# Reviewing a nanobody against the manganese transport regulator

The site on the manganese transport regulator from Bacillota poses a problem of mixed chemistry. Its helices place nonpolar side chains among both acidic and basic ones, so a binder must cover hydrophobic surface without leaving buried charges unpaired. All structures here are computed predictions, and all outcomes come from evaluating their interfaces rather than from measurement.

Target sequence: MKIYASGEDYLEAILMLQKKNGMVRSIDLARHMEVSKPSVSHAVKTLREGGFLTMDEDYCLHLTEVGREVAEKIYERHRFFTEQLVASGVDLETAEQEACRMEHAISEDSFQKLKEKVHGTD

Starting nanobody: DVQLQESGGGLVQAGGSLRLSCAASGSILDFLLIGWWRQAPGKEREFVARILNSGIIQLADSVKGRFTISIDSAENTLALQMNRLKPEDTAVYYCFAYYYGGYWGQGTQVTVSS

Structure prediction before any mutation:
């Protein structure tokens, strides 16, 4: 199933919050992403139906294996672009915002080739 | 959750040296970046020095040639060696790490008297 950019943002946010805080609930997502609770509820429902996310009896969100794979790929792009921009002299806040836009615009094949080129050049 | 604790601040005469340390609860080698920012009274917090995960070191122009930043991976600490200190270096120095988001230490006061 192909997932759109907004769904990727939610999965990435869940991964980041899980790494940062351990437990993730819809209210944590709403706060982190600065979106309304109804928007989060709709996105969570869609992602659960798609097999990317589960919710336990305590309403904590968990990435499925497929959801984690998507989230980690997007986060890898986010981290790479953020680091490259910061290394080039862009302030961290701007770099992070611009990386967020860049991470969805690139295909996986193009990203891997770019990453290989950068890491292969000293 | 990453916790950062600075140490090594104090009072020093102009021309002197100080070494700041930042102990981290998570592995520093896993951070996207770690570094030092400072805030003088009445001013905004400003960048001083950082190390990126790739190993690239960046220093603010105002401290180049005087400050050195390094990681001690065995102790899991970040250090800032500050030489030829000037009164303008007086500030609270903050350790900052980026690991799935930003984390700040509590800060350590550095005061440089003329």
């Amino acid at each position: 199933m192909k997932i759109y950019a907004s769904g990727e943002d939610y999965l990435e946010a869940i991964l980041m919050l899980q790494k940062k805080n351990g437990m993730v609930r819809s209210i944590d997502l709403a706060r982190h992403m600065e979106v309304s609770k109804p928007s989060v509820s709709h996105a969570v429902k869609t992602l659960r139906e798609g097999g990317f996310l589960t919710m336990d009896e305590d309403y904590c969100l968990h990435l499925t294996e497929v959801g984690r794979e998507v989230a980690e790929k997007i986060y890898e792009r986010h981290r790479f672009f953020t680091e490259q921009l910061v290394a080039s002299g862009v302030d961290l806040e701007t770099a992070e915002q611009e990386a967020c836009r860049m991470e969805h615009a690139i295909s996986e094949d193009s990203f891997q080739k770019l990453k290989e080129k950068v890491h292969g050049t000293d | 959750d990453v916790q950062l604790q600075e140490s090594g601040g104090g009072l020093v005469q102009a021309g002197g040296s100080l070494r700041l340390s930042c102990a981290a609860s998570g592995s520093i080698l896993d951070f996207l970046l770690i570094g030092w920012w400072r805030q003088a009274p009445g001013k905004e917090r400003e960048f001083v020095a950082r190390i990126l995960n790739s190993g690239i070191i960046q220093l603010a122009d105002s401290v180049k040639g005087r400050f050195t930043i390094s990681i001690d991976s065995a102790e899991n600490t970040l250090a800032l060696q500050m030489n030829r200190l000037k009164p303008e270096d007086t500030a609270v120095y903050y350790c900052f790490a980026y690991y799935y988001g930003g984390y700040w230490g509590q800060g350590t006061q550095v005061t440089v008297s003329s």

Numbering is sequential along each chain, not an antibody scheme. Each round modifies the reference, the best design so far.

## 1. L32F, L52I, Y100W and G101S

Together, L32F, L52I, Y100W and G101S rank far worse than the starting design, which remains the reference. Originally, L32 in CDR1 lies against target R79, T82 and E83, and L52 in CDR2 covers target E83, V86 and A87. In CDR3, Y100 meets target M16, K19 and Y75, while G101 grazes M16. The variant has no reliable pose, and no single substitution can be blamed.

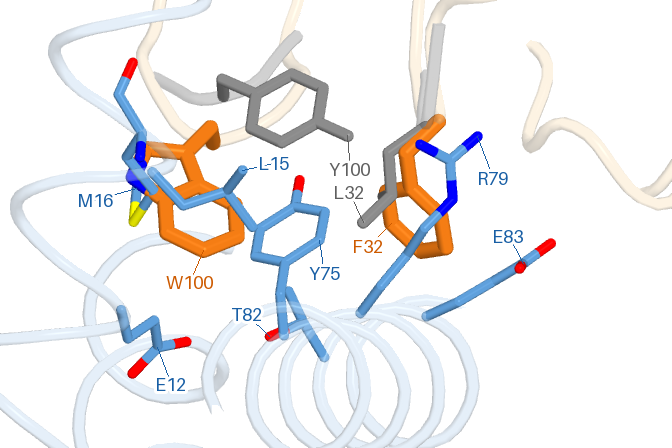
Y100W and L32F overlaid on the earlier pose near target M16, Y75 and R79, with old side chains gray, new ones orange and target residues blue. These views use one predicted model apiece and draw its polar contacts as dashes; only those that persist from model to model count as bonds in the text.

## 2. L32I, L33I, S54R and G102F

Computed binding drops sharply with L32I, L33I, S54R and G102F, and none is kept. In the reference, binder L33 and G102 make only marginal contact, whereas S54 in CDR2 hydrogen-bonds to target E83 through both backbone and side chain. Arginine may disrupt that close fit, but the variant cannot be placed confidently and its substitutions cannot be separated.

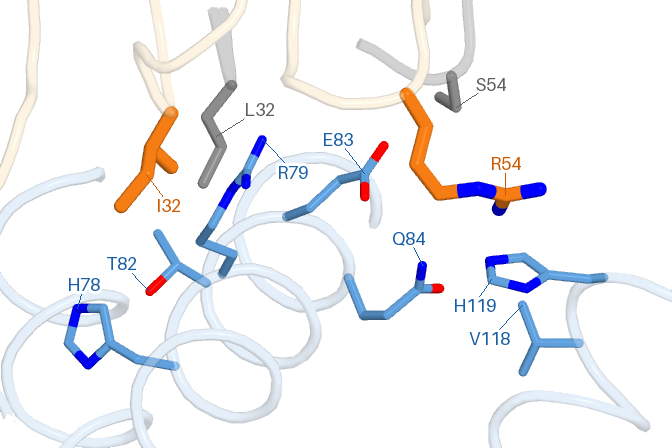
L32I and S54R near target R79, T82 and E83.

## 3. Y100D

Y100D ranks better and becomes the reference. This CDR3 position leaves target M16, K19 and Y75 to sit against target K20 and H32, forming a salt bridge with K20. Binder D1 also pairs with K20, and binder Y99 gains packing and a hydrogen bond to the backbone at target M16, while binder L32 loses target E83. Both charge pairing and the rearrangement around it probably contribute.

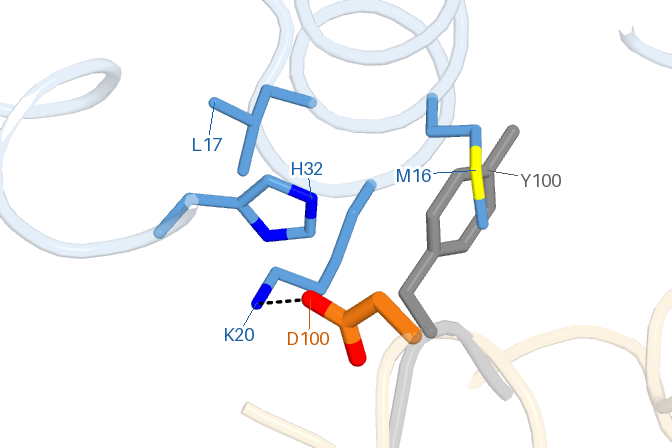
Y100D near target M16, K20 and H32, with the old binder overlaid on the new pose.

## 4. I56R

With I56R, computed binding goes down, so isoleucine stays. It only brushes target E83 from CDR2, whereas arginine rests on target A87 and forms a salt bridge with target D122. The backbone of binder D30 also gains a hydrogen bond to target Y75. These added contacts do not explain the decline.

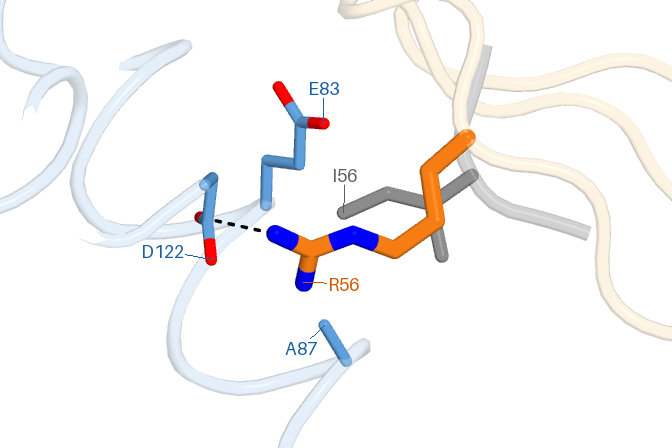
I56R beside target E83, A87 and D122.

## 5. D30Q

D30Q is predicted to bind better and is carried forward. This CDR1 residue hydrogen-bonds to target R79 through its backbone both before and after, while binder Y99 gains contact with target Y75. The benefit may be indirect, since the glutamine side chain shows no new interaction.

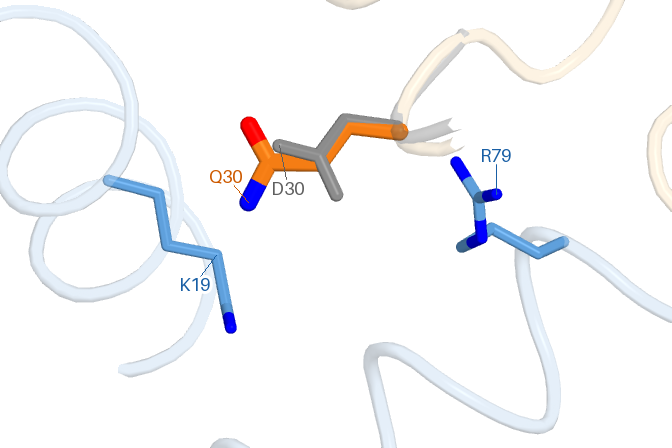
D30Q with target K19 and R79.

## 6. Y103V

The Y103V variant ranks far worse and is set aside. Tyrosine at this CDR3 position hydrogen-bonds to target K20, and with valine no dependable pose emerges. A short side chain without a hydroxyl presumably cannot maintain that link.

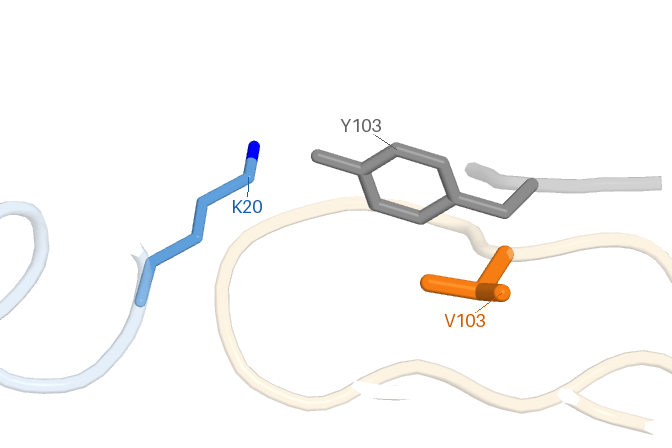
Y103V beside target K20.

## 7. R50I

R50I sends computed binding steeply down, leaving the reference unchanged. R50 in CDR2 hardly contacts target V86, yet the isoleucine variant has no trustworthy pose. So faint a contact does not explain the loss, though arginine might support the surrounding binder structure.

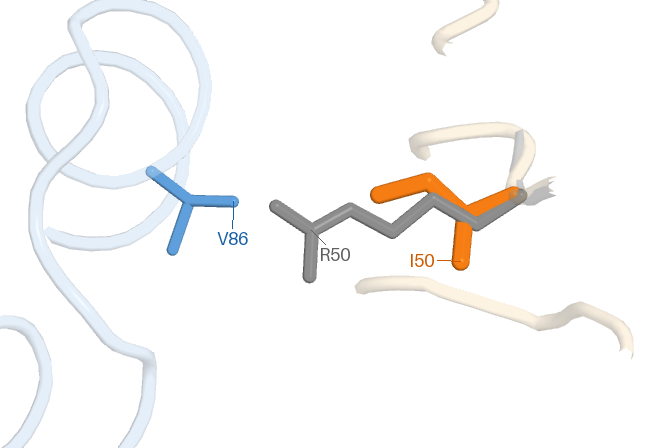
R50I overlaid on the earlier pose near target V86.

## 8. Y103H

Y103H is predicted to bind far worse, so tyrosine is retained. Histidine is aromatic and can form hydrogen bonds, yet the complex is no longer confidently modelled. The bond to target K20 may depend on tyrosine's particular reach and geometry.

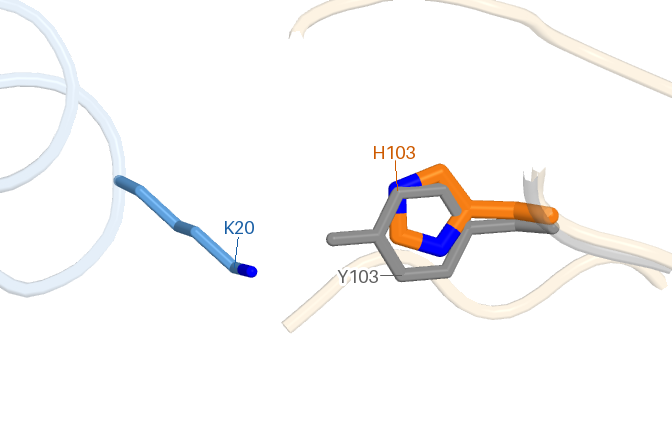
Y103H next to target K20.

## 9. L52F

Computed binding goes up with L52F, which joins the reference. Phenylalanine covers the same target residues as leucine: E83, V86 and A87. Nearby, binder R50 gains a hydrogen bond to the target backbone at V86, and binder Q58 gains one at A87. The larger ring plausibly seats CDR2 so that these neighbors reach their partners.

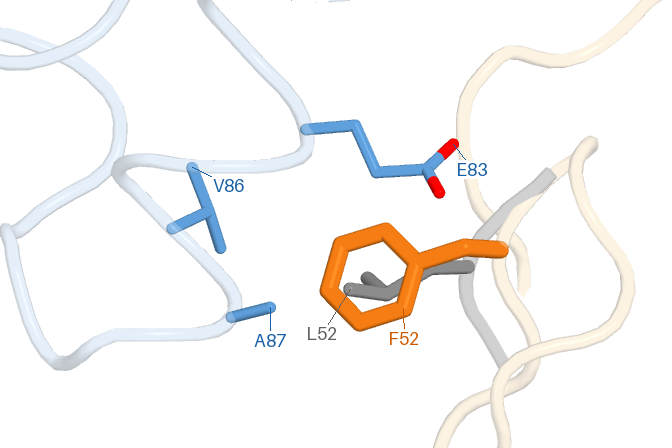
L52F against target E83, V86 and A87.

## 10. L33I, N53Q, I56R and Y98K

The combination of L33I, N53Q, I56R and Y98K ranks better, and all four are adopted. In CDR1, I33 packs against target V86, which leucine only skims. In CDR2, Q53 keeps the hydrogen bond to target R79 and adds packing there, while R56 rests on target A87. In CDR3, K98 preserves contact with target L92 and E96, replacing a hydrogen bond to E96 with a salt bridge.

Binder Q30 and S54 lose their backbone hydrogen bonds to target R79 and E83, respectively. Added packing and charge pairing may outweigh those losses, but credit belongs to the set, particularly as I56R alone ranks worse in round 4.

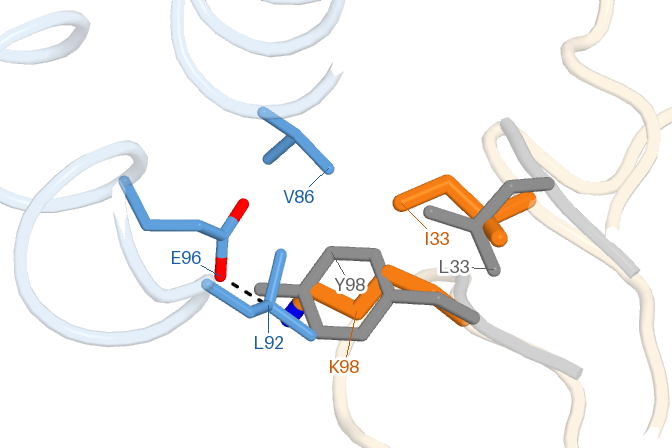
Y98K and L33I with target V86, L92 and E96.

## 11. F52Y

F52Y lowers computed binding, and phenylalanine stays. Tyrosine keeps the same packing partners and adds a hydrogen bond to the backbone of target A87, while binder L32 gains target Y75. However, binder R50 loses its bond to target V86, and binder Q58 no longer packs against A87. Accommodating the hydroxyl seems to cost the neighbors more than it returns.

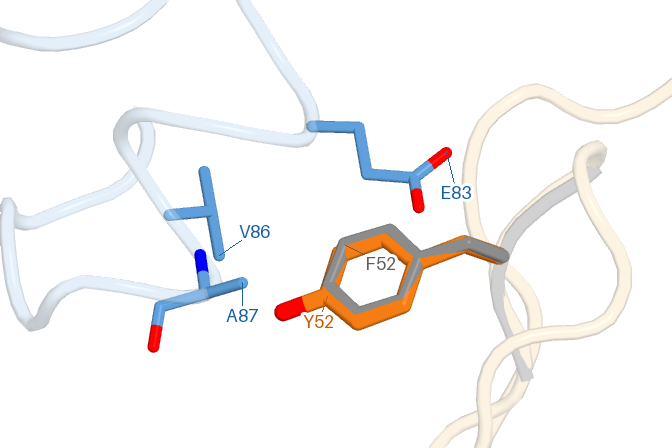
F52Y near target E83, V86 and A87.

## 12. Y103T

A large fall in computed binding follows Y103T, which is discarded. Threonine makes no lasting target contact, so the hydrogen bond to target K20 disappears. Packing is also lost between binder D100 and K20, and between binder Q53 and target R79. A hydroxyl on so short a side chain is apparently insufficient.

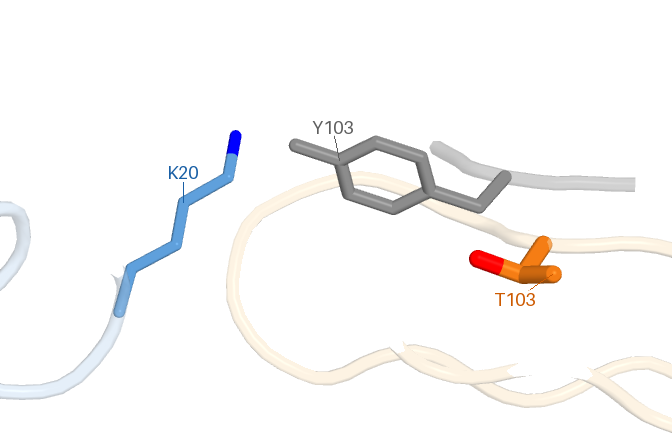
Y103T with target K20.

## 13. F52L

The reversion F52L ranks far worse, and the reference holds. Leucine still touches target E83 and A87 but loses V86. Binder R50 loses its bond to V86, and binder Q53 and Q58 lose packing, although binder I33 gains target L92 and S54 recovers its backbone bond to target E83. This supports the inference that phenylalanine organizes the CDR2 contacts.

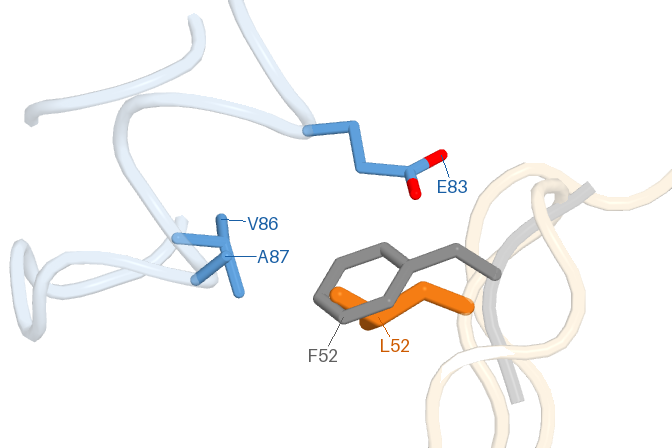
F52L beside target E83, V86 and A87.

## 14. L32F, R50K, F96Y and Y99P

With L32F, R50K, F96Y and Y99P, the nanobody is predicted to bind far worse, and the set is dropped. In the reference, binder L32 contacts target R79 and T82, and binder F96 contacts target L92. Binder R50 and Y99 hydrogen-bond to the target backbone at V86 and M16, respectively. Proline cannot supply tyrosine's bond and may distort CDR3, but without a credible pose the cause remains open.

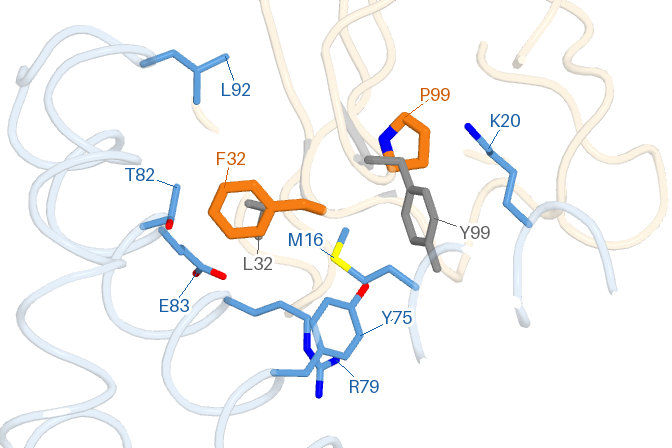
L32F and Y99P overlaid on the earlier pose near target M16, K20, R79 and T82.

## 15. L32V, R50Y, Q58Y and Y99T

L32V, R50Y, Q58Y and Y99T together rank far worse and are not retained. The variant has no convincing placement. Binder R50, Q58 and Y99 hydrogen-bond to the target backbone at V86, A87 and M16, respectively, so replacing them together may loosen both ends of the interface.

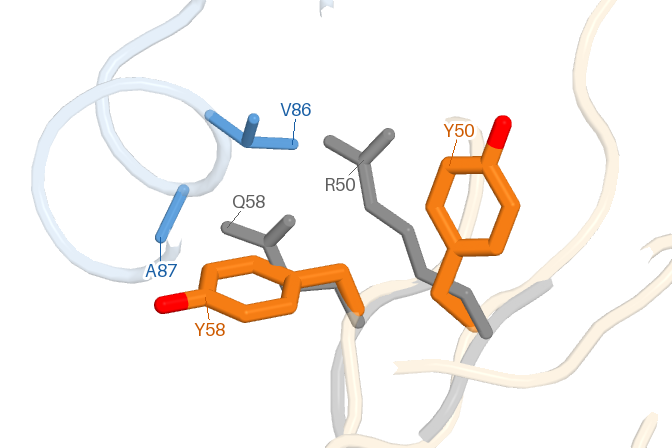
Q58Y and R50Y overlaid on the earlier pose near target V86 and A87.

## 16. Y99N

Y99N is predicted to bind worse, so tyrosine remains. Asparagine gives up target M16 and K20 for a hydrogen bond to target R79. Binder Q30 regains its backbone bond to R79, but binder Q53 loses packing there. At target K20, binder D100 loses packing and Y103 loses its hydrogen bond, suggesting that Y99 helps hold CDR3 in position.

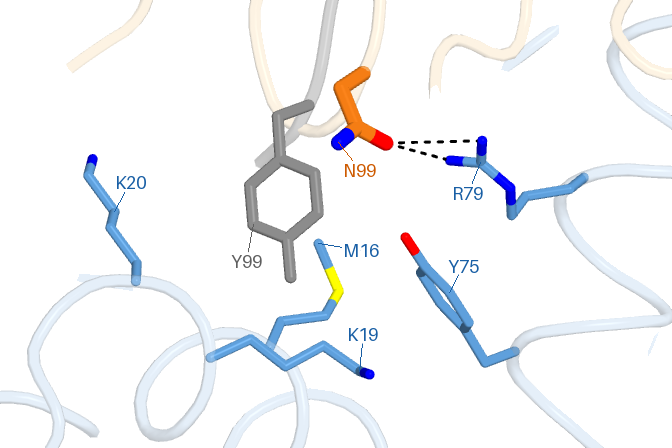
Y99N among target M16, K20 and R79.

## 17. R50L

Computed binding falls heavily with R50L, and arginine is kept. Leucine's side chain cannot donate the hydrogen bond to the backbone of target V86, and the pose becomes uncertain. Because R50I also fares badly before that bond appears, arginine probably has a wider structural or electrostatic role.

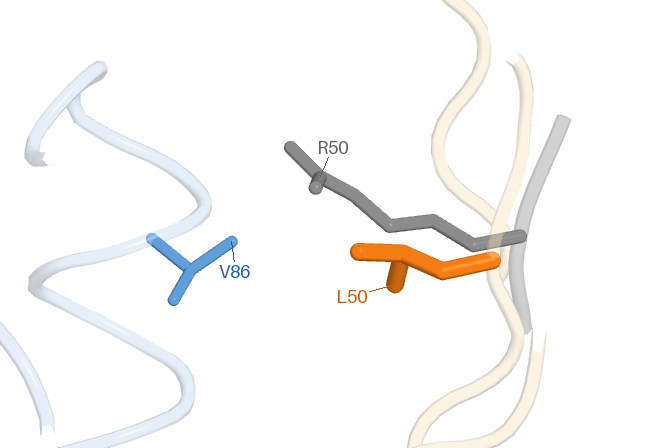
R50L near target V86.

## The resulting design

The best design comes from round 10 and ranks far better than the start. It carries D30Q, L33I, L52F, N53Q, I56R, Y98K and Y100D, and its interface is predicted with confidence.

Final sequence: DVQLQESGGGLVQAGGSLRLSCAASGSILQFLIIGWWRQAPGKEREFVARIFQSGRIQLADSVKGRFTISIDSAENTLALQMNRLKPEDTAVYYCFAKYDGGYWGQGTQVTVSS

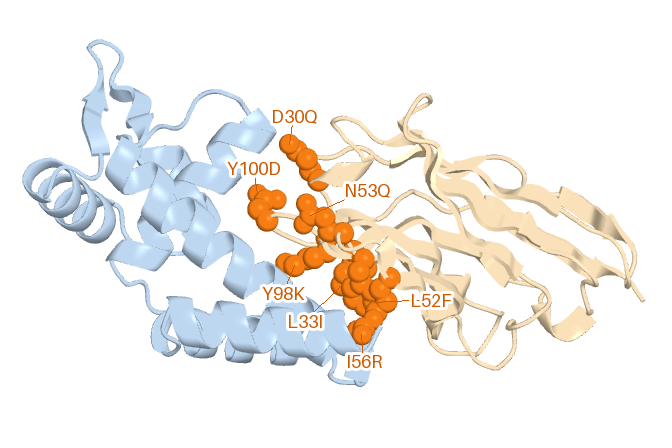
The final complex, with the target pale blue, the binder pale orange and side chains that differ from the start as orange spheres.

## What this target wants

Around target M16 and K20, the predictions favor aspartate at binder position 100, supported by framework D1, with tyrosines at 99 and 103. Over target E83, V86 and A87, they favor phenylalanine at binder position 52, with R50 and Q58 bonding to the target backbone and S54 to E83. Binder I33 on target V86, Q53 on target R79 and K98 on target E96 also look suitable, though their evidence comes from a combined substitution.

The predictions argue against aliphatic replacements for binder R50, smaller residues at 99 or 103, and either leucine or tyrosine at 52. An added salt bridge or hydrogen bond does not by itself raise computed binding, so each is best judged alongside what happens to neighboring contacts.